The target is nucleoid-associated protein YbaB from Mycobacterium.

Target sequence: MRPEVEQLLQQWNSVLSLLDEQVERMRTEAFAVSDQTGTVEITVNGQLRLVDLRIDPGILGLGAQEVSERINEALSEAMVFANENVDAEVSELESRVVEALAKLRDSPPAQ

Starting antibody Fv, numbered sequentially along each chain: VH: EVTLKESGPALVKPTQTLTLTCTFSGFSLEYDEIAVGWIRQPPGKALEWLANIWADDDKYYNPSLKNRLTISKDTSKNQVVLTMTNMDPVDTATYYCARVSFKVIDVWGQGTMVTVSS VL: DIQMTQSPSSLSASVGDRVTITCLASEDIDGELAWYQQKPGKAPKLLIYAAYVLMSGVPSRFSGSGSGTDYTLTISSLQPEDFATYYCQQYYTDVYTFGGGTKVEIK

Folding the sequences together gives this model.
């Protein structure tokens, strides 16, 4: 196998590792938002899946509509928060991939 | 918006009793998972937890200080009061009150500096 | 009560560096650990609870990990605004305890 082809495959595997790391990160990370009263808390992961819901039992007496409104408010904010962080993570990943691909051209960027 | 504000004397003489009041808004100290706590920090030193009071009036104190500390609440005024007896110059610190939600300290007051000096 | 040993006590790093802060509990705290950031003259701010859960408004360059007695806060790419002192705190028992703090200075 030519040395140039072998180096290309190694750098491609490096890129695949970056993608795998990001997928695993999104599964395991967690983002939390509480409502202003501190009685409802929503936790989502980087895949925007709900991973935890905490409700103070004292607010259950306020009725299903009020509890539902607090949950929906916290959930909406949690989705915004998680999306903002995932967007930042993807931007960082893109930079690392661009850097890895620059090594394939055997020509580091000039400062 | 959730806020907590500490009030009390800026200067206390040794052996005197310190009384600090935390006035809070934006939440109620009437729910099971909600508490208000006190934390202090001597200048340039680490944070030291002092006490928590829960909505059901359960109280917990730092064991090294528990003979000197009393925490109480007045939920009608949205206030929590910390009393610390026999003050000494080593107790000079910034004193914070804070909200605890689901066991976690999630909101802090701005803190108040208390100096213990003759 | 449960002692929290935090290391290092201080460090200096450049913008863009990866920074790691360690917190050791004297007994198993089952992941019930929080991390706080404190800037000079300001109150602490909650960054992370349950060892790894980010609070709203905290950027994802902050991450937490660990279990049992060993916990870590990582800043993946240090920014100028991350100059602060960081504290760990256990809430496994009703008697809370803080670590000694780690001062992060940016060069």
């Amino acid at each position: 196998m030519r040395p140039e082809v072998e180096q290309l495959l190694q750098q491609w595997n490096s890129v695949l590792s970056l993608l795998d790391e990001q997928v695993e990160r999104m599964r395991t990370e967690a983002f939390a938002v509480s409502d202003q009263t501190g009685t409802v808390e929503i936790t989502v992961n980087g895949q925007l899946r709900l991973v935890d819901l905490r409700i103070d039992p004292g607010i259950l007496g306020l009725g299903a509509q009020e509890v539902s409104e607090r949950i929906n408010e916290a959930l909406s904010e949690a989705m915004v928060f998680a999306n903002e962080n995932v967007d930042a993570e993807v931007s960082e990943l893109e930079s690392r991939v661009v850097e890895a691909l620059a090594k394939l051209r055997d020509s580091p960027p000039a400062q | 918006e959730v806020t907590l504000k500490e009030s009390g004397p800026a200067l206390v003489k040794p052996t005197q009793t310190l009384t600090l009041t935390c006035t809070f808004s934006g939440f109620s100290l009437e729910y099971d998972e909600i508490a208000v706590g006190w934390i202090r920090q001597p200048p340039g030193k680490a944070l030291e937890w002092l006490a928590n009071i829960w909505a059901d009036d359960d109280k917990y104190y730092n064991p090294s200080l528990k003979n000197r500390l009393t925490i109480s609440k007045d939920t009608s005024k949205n206030q929590v009061v910390l009393t610390m007896t026999n003050m000494d110059p080593v107790d000079t610190a910034t004193y914070y009150c804070a909200r605890v939600s689901f066991k976690v300290i999630d909101v802090w007051g701005q803190g108040t500096m208390v100096t213990v000096s003759s | 009560d449960i002692q929290m040993t935090q290391s290092p006590s201080s460090l200096s790093a450049s913008v863009g560096d990866r920074v790691t802060i360690t917190c050791l509990a004297s007994e198993d705290i089952d992941g019930e650990l929080a991390w706080y950031q404190q800037k000079p003259g300001k109150a602490p701010k909650l960054l992370i609870y349950a060892a790894y859960v980010l609070m709203s408004g905290v950027p994802s360059r902050f991450s937490g990990s660990g279990s049992g007695t060993d916990y870590t806060l990582t800043i993946s790419s240090l920014q100028p605004e991350d100059f602060a002192t960081y504290y760990c705190q256990q809430y496994y028992t009703d008697v809370y305890t803080f670590g000694g703090g780690t001062k992060v200075e940016i060069k």

All structures and binding outcomes here are computed predictions, and none has been measured.

## Variant 1: VL Y49R

Q: Is the VL Y49R variant predicted to be a stronger or weaker binder than the starting design?

A: Much stronger, and it becomes the working design. The framework tyrosine rests against target A32 and E41 and hydrogen-bonds to E41. Arginine instead forms salt bridges with target E41 and D52 and a hydrogen bond to T43, while VL M55 picks up contact with A32. A positive charge plausibly suits this acidic patch, despite target R54 nearby, though removing the tyrosine may itself help.

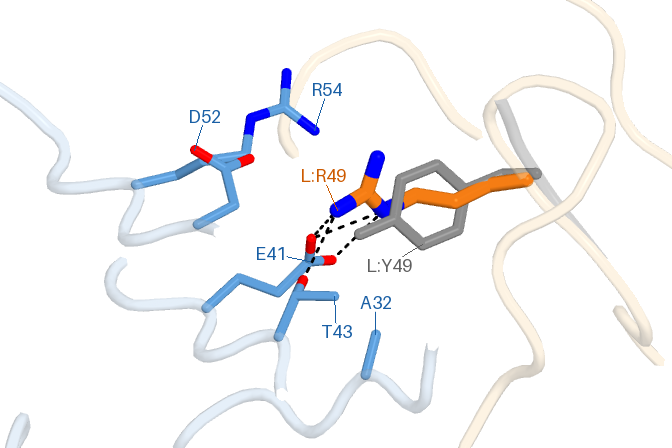
VL Y49R near target E41, T43, D52 and R54, with the old side chain gray, the new one orange and target residues blue. Dashes in these pictures mark polar contacts in a single prediction; a bond that most other predictions lack is treated as absent in the text.

## Variant 2: VH F102R, VL M55V

Q: Are VH F102R and VL M55V tolerated without loss of predicted affinity?

A: No, much of it is lost. In the working design, VH F102 lies against target T39, V40 and R54 to D56, and VL M55 touches target A32. The variant cannot be placed reliably on the target. Losing the broad aromatic contact is a likely cause, but the two edits are not separated.

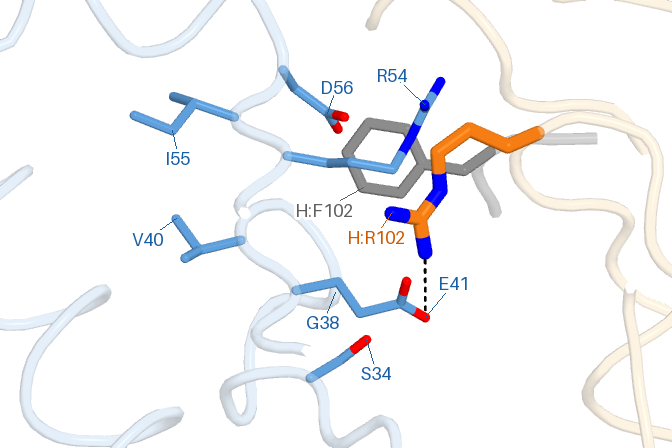
VH F102R beside target V40, E41, R54, I55 and D56.

## Variant 3: VH S101Y, VL R49E

Q: Might the variant with VH S101Y and VL R49E be expected to bind more poorly?

A: Yes, far poorer binding is expected. VH S101 normally hydrogen-bonds to the backbone of target G38, and VL R49 pairs with target E41 and D52. Tyrosine may crowd the target loop and glutamate may repel the acids, but there is no dependable model of this complex to settle it.

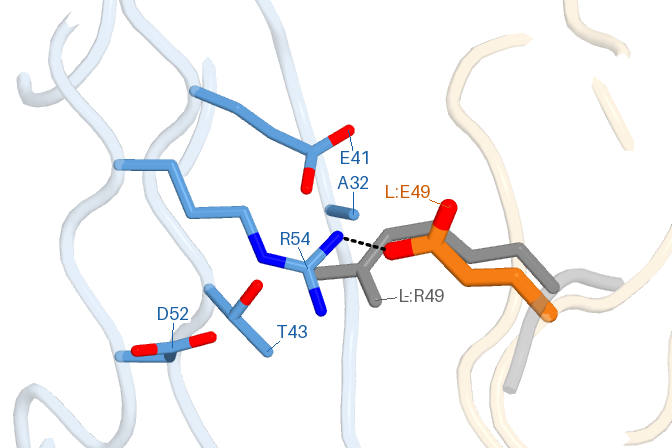
VL R49E near target E41, T43, D52 and R54.

## Variant 4: VH D106R

Q: How does predicted affinity change with VH D106R?

A: It falls. The aspartate has no consistent target contact, and arginine adds a salt bridge to target E41. However, VH R99 loses its hydrogen bonds to target Q36 and T37, and VH I34 leaves target G38. The new charge pair seems not to repay the looser hold on that loop.

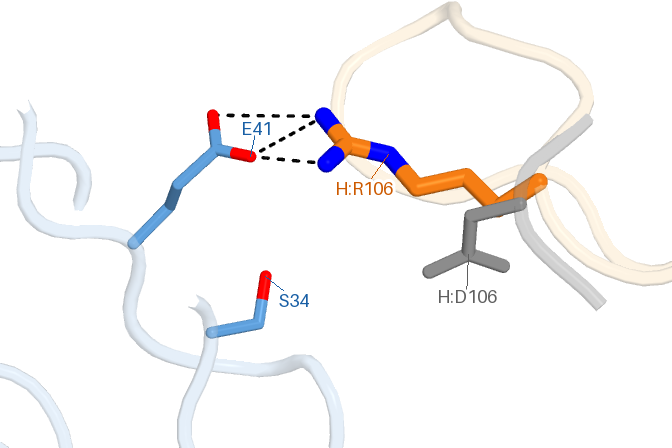
VH D106R with target S34 and E41.

## Variant 5: VH R99F, VL L54N

Q: How is modelled binding affected by VH R99F and VL L54N?

A: Very negatively. Phenylalanine cannot make the hydrogen bonds that VH R99 donates to the backbone of target Q36 and T37, and it finds no lasting contact. VL N54 keeps the leucine's backbone bonds to target A30 and A32 and its contact with F31. This points to VH R99F, without proving it responsible.

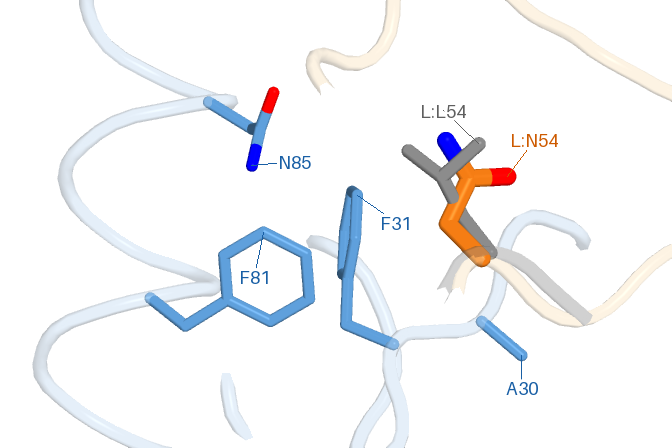
VL L54N among target A30, F31, F81 and N85.

## Variant 6: VH D32I, VH F102D

Q: Weaker or stronger in prediction: the binder with VH D32I and F102D?

A: Much weaker. VH D32 bonds through its backbone to target D56, and VH F102 covers the same residue and its neighbors. The edits remove one negative charge near D56 but put another in place of the ring. That may be the cost, though no trustworthy binding arrangement emerges to show it.

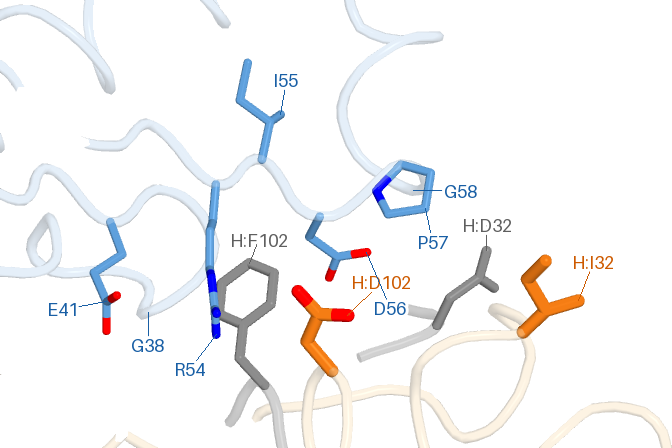
VH F102D and D32I around target E41 and R54 to G58.

## Variant 7: VL R49D, VL S56V

Q: Should the variant with VL R49D and S56V be a stronger or weaker binder than the working design?

A: Neither; it is predicted to be about on par, and is not adopted. Aspartate gives up the arginine's salt bridges and sits near the like-charged target E41. Valine keeps the serine's contacts with target A32 and V33 and also reaches F81. Added packing may offset the charge penalty, or the salt bridges may matter less than they appear to.

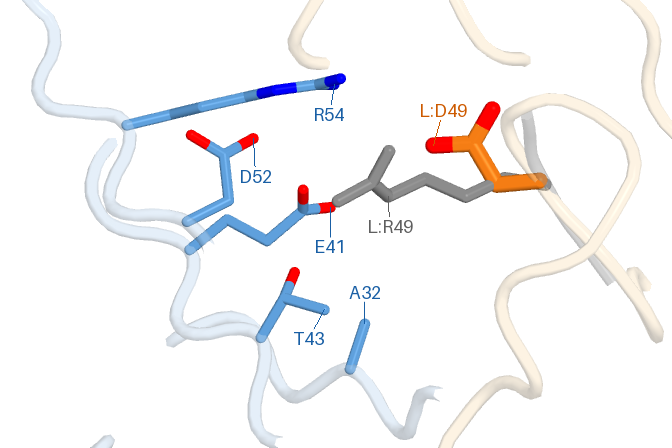
VL R49D near target E41, T43, D52 and R54.

## Variant 8: VH Y31R, VH I34V

Q: Can the design take VH Y31R and I34V without losing computed affinity?

A: No, the loss is large. VH Y31 spans target T39, D56, G58 and I59, whereas arginine engages only G58. The shorter valine leaves target G38 and just grazes D56. VH D32 and R99 each lose a hydrogen bond too, suggesting that the disturbance spreads beyond the edited positions.

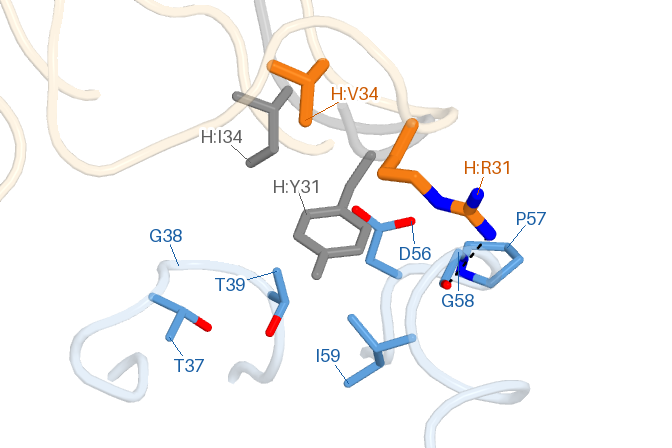
VH Y31R and I34V beside target T37 to T39 and D56 to I59.

## Variant 9: VH R99K, VH S101N

Q: Would VH R99K with S101N be expected to make binding poorer?

A: Yes, it should be far poorer. Asparagine retains the serine's hydrogen bond to target G38, but lysine only brushes G38 and loses the arginine's bonds to target Q36 and T37. Positive charge alone seems insufficient; arginine's branched tip is better shaped to reach neighboring backbone carbonyls.

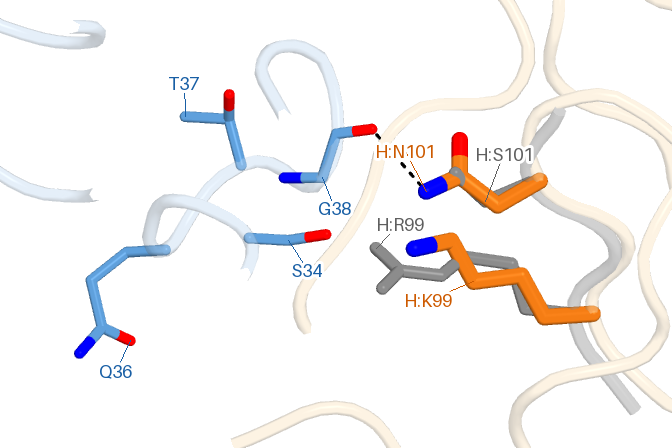
VH R99K and S101N beside target Q36, T37 and G38.

## Variant 10: VL R49H

Q: What happens to predicted affinity with VL R49H?

A: It holds roughly steady, and arginine stays in the working design. Histidine replaces the salt bridges to target E41 and D52 with a hydrogen bond to E41. A full positive charge therefore looks dispensable, and the earlier gain may owe something to removing the bulky tyrosine ring.

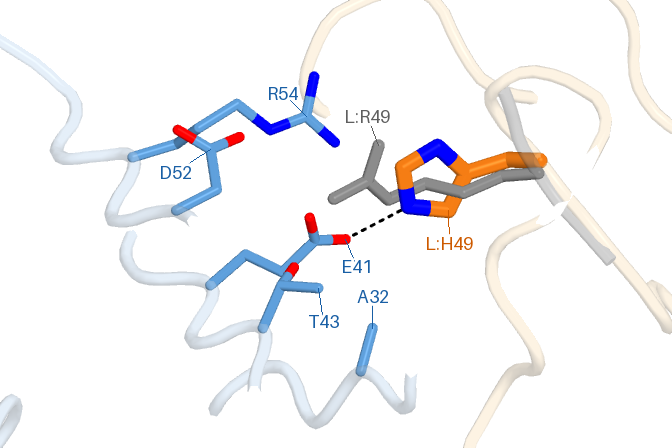
VL R49H near target E41, T43, D52 and R54.

## Variant 11: VH Y31F, VH I34Y

Q: How do VH Y31F and I34Y affect predicted binding?

A: Negatively, by a wide margin. VH F31 touches target P57 and G58, giving up the tyrosine's contacts with T39, D56 and I59. VH Y34 trades contact with target G38 for a hydrogen bond to D56, while the backbones of VH D32 and E33 lose theirs. The larger side chain may push CDR-H1 out of position.

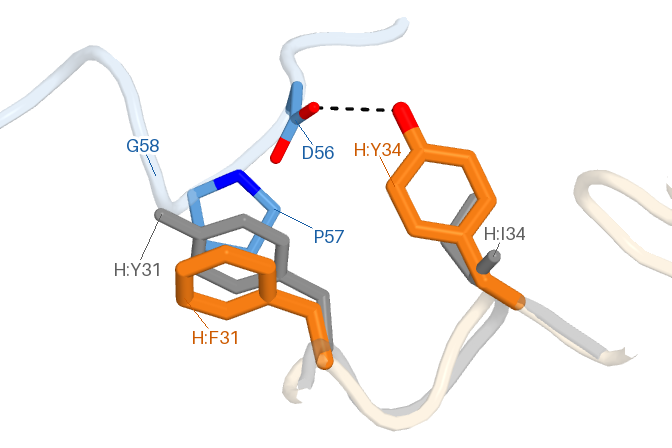
VH Y31F and I34Y by target D56, P57 and G58, with the old binder laid onto the new pose.

## Variant 12: VH Y31D, VH E33H

Q: Weaker or stronger, as modelled: the binder with VH Y31D and E33H?

A: Far weaker. Aspartate replaces the tyrosine's broad contact with a negative charge beside target D56. Histidine loses the packing and backbone bond that VH E33 makes there, and VH D32 loses its bond as well. Charge repulsion could be unseating the loop, though either edit may contribute.

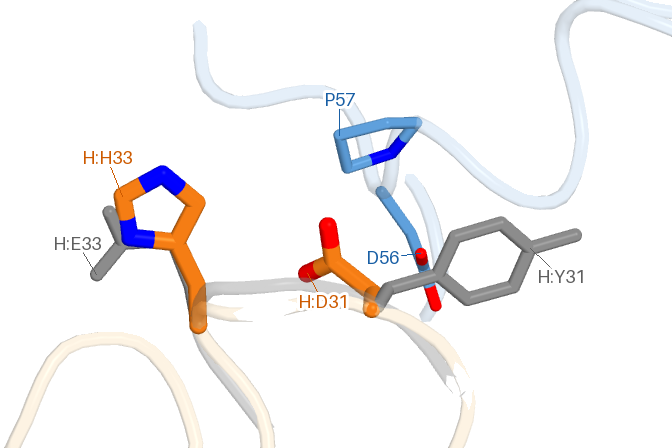
VH Y31D and E33H by target D56 and P57, with the old binder overlaid on the new pose.

## Variant 13: VH G26Y

Q: Is the VH G26Y variant predicted to bind more strongly or more weakly than the working design?

A: Neither; it is about level, so glycine stays. Both residues only skim target Q36 and T37. Nearby VH V2 and F27 gain contacts with those residues, but the new ring appears to find little to hold at the edge of the interface.

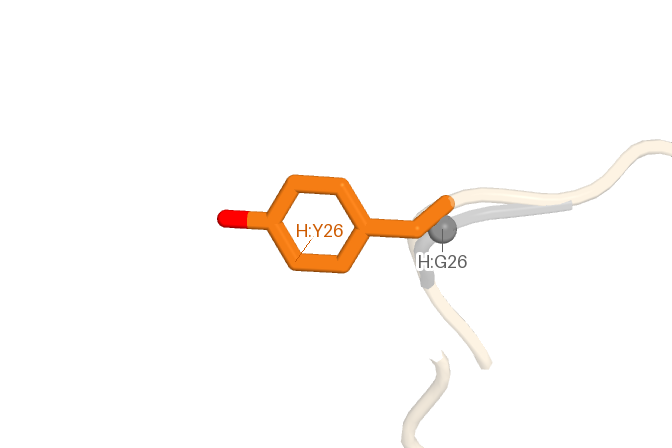
VH G26Y, with no target residue close enough to be drawn.

## Variant 14: VH I34R, VH F102T

Q: Are VH I34R and F102T tolerated with predicted affinity intact?

A: No, it drops sharply. Two hydrophobic side chains go at once: VH I34 against target G38, and VH F102 across target T39, V40 and R54 to D56. A long charged residue and a small polar one probably fit these surfaces poorly, but the modelled complex is too uncertain to interpret.

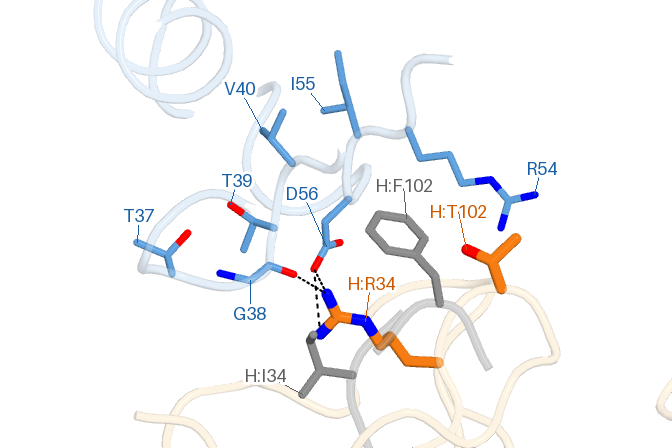
VH F102T and I34R near target T37 to V40 and R54 to D56.

## Variant 15: VH Y31A, VH E33M

Q: Might the variant with VH Y31A and E33M be expected to bind more poorly?

A: No; it should bind better, and both edits join the working design. Of the tyrosine's partners, alanine touches only target D56. Methionine preserves the glutamate's backbone bond and packing there while removing a negative charge, which may ease repulsion. VH V2, G26 and F27 also gain contacts at target Q36 and T37. Neither edit can be credited alone, but the tyrosine is evidently replaceable in this pairing.

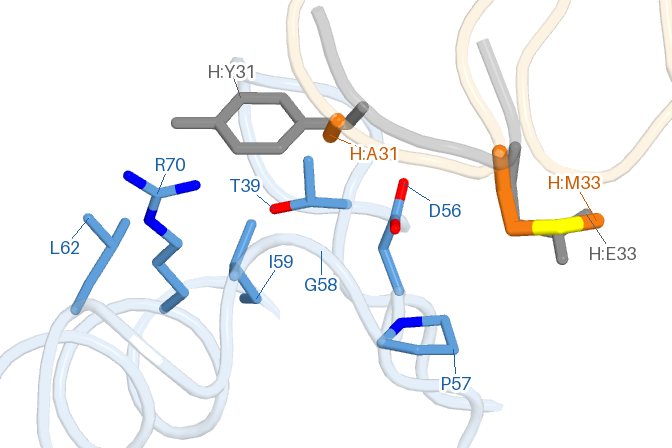
VH Y31A and E33M near target T39 and D56 to I59.

## Variant 16: VL M55V, VL S56G

Q: What change in predicted affinity results from VL M55V and S56G?

A: It rises, and both edits are carried forward. Methionine sits against target A32, whereas valine makes only glancing contact with A32 and F81. Glycine keeps the serine's backbone hydrogen bond to target A32. These contacts do not explain the gain.

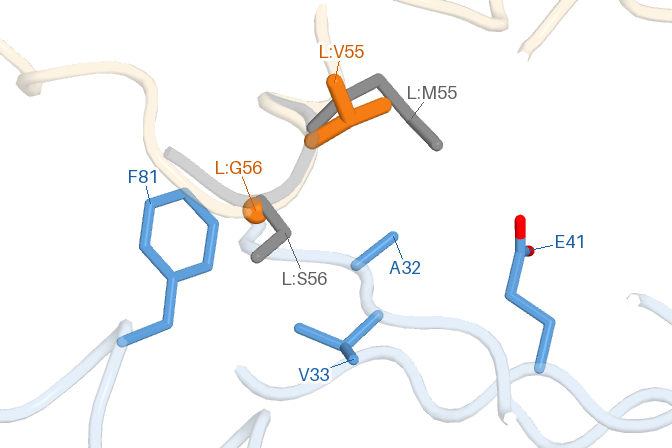
VL S56G and M55V beside target A32, V33, E41 and F81.

## Variant 17: VL V55Y

Q: How is computed binding affected by VL V55Y?

A: Hardly at all, so valine is retained. Tyrosine turns the valine's light touch on target A32 into firmer packing and adds a hydrogen bond to target S34, while VL S60 loses contact with target E89. The gains and the loss may cancel.

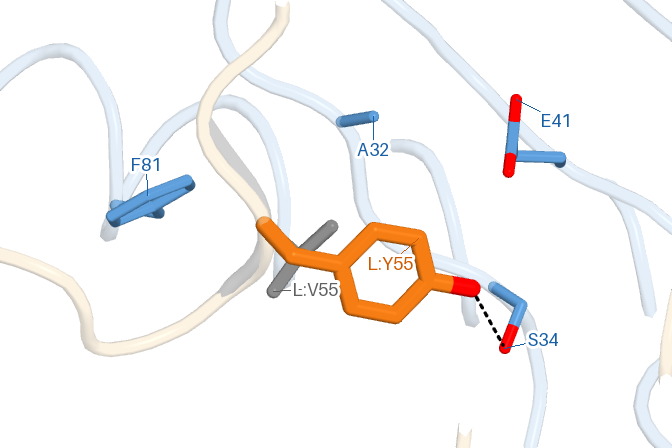
VL V55Y beside target A32, S34, E41 and F81.

## The resulting design

The best design overall is variant 16, which carries VH Y31A and E33M with VL Y49R, M55V and S56G. It has a confidently modelled interface and is predicted to bind far better than the starting design.

Final sequence: VH: EVTLKESGPALVKPTQTLTLTCTFSGFSLEADMIAVGWIRQPPGKALEWLANIWADDDKYYNPSLKNRLTISKDTSKNQVVLTMTNMDPVDTATYYCARVSFKVIDVWGQGTMVTVSS VL: DIQMTQSPSSLSASVGDRVTITCLASEDIDGELAWYQQKPGKAPKLLIRAAYVLVGGVPSRFSGSGSGTDYTLTISSLQPEDFATYYCQQYYTDVYTFGGGTKVEIK

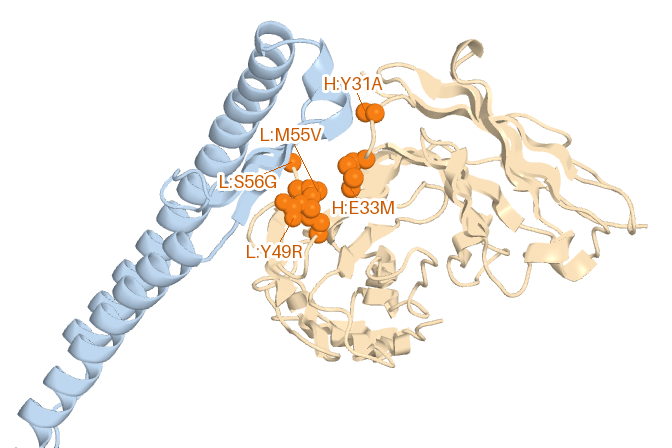
The whole final complex, with the target pale blue, the binder pale orange and side chains that differ from the start as orange spheres.

## What does this target want from a binder?

The predictions favor a heavy chain that holds both the target's Q36 to G38 loop and its surface around D56. That means arginine at VH 99 and a small hydrogen-bonding residue such as serine at VH 101 for the loop backbone, isoleucine at VH 34 against target G38, and phenylalanine at VH 102 across target T39 to E41 and R54 to D56. These preferences are inferred from paired edits. In CDR-H1, alanine at VH 31 with methionine at VH 33 does best, leaving the backbones of VH 32 and 33 bonded to target D56.

On the light chain, VL 54 and 56 pair with the target strand at A30 to A32 through their backbones, and the favored residues from VL 54 to 56 are leucine, valine and glycine. Facing target E41, VL 49 does better with arginine or histidine than with tyrosine.

The predictions argue against extra negative charge beside target D56, polar replacements for VH F102, and bulky residues at VH 34 or 101. They also disfavor gaining a salt bridge or hydrogen bond at the expense of the existing backbone bonds.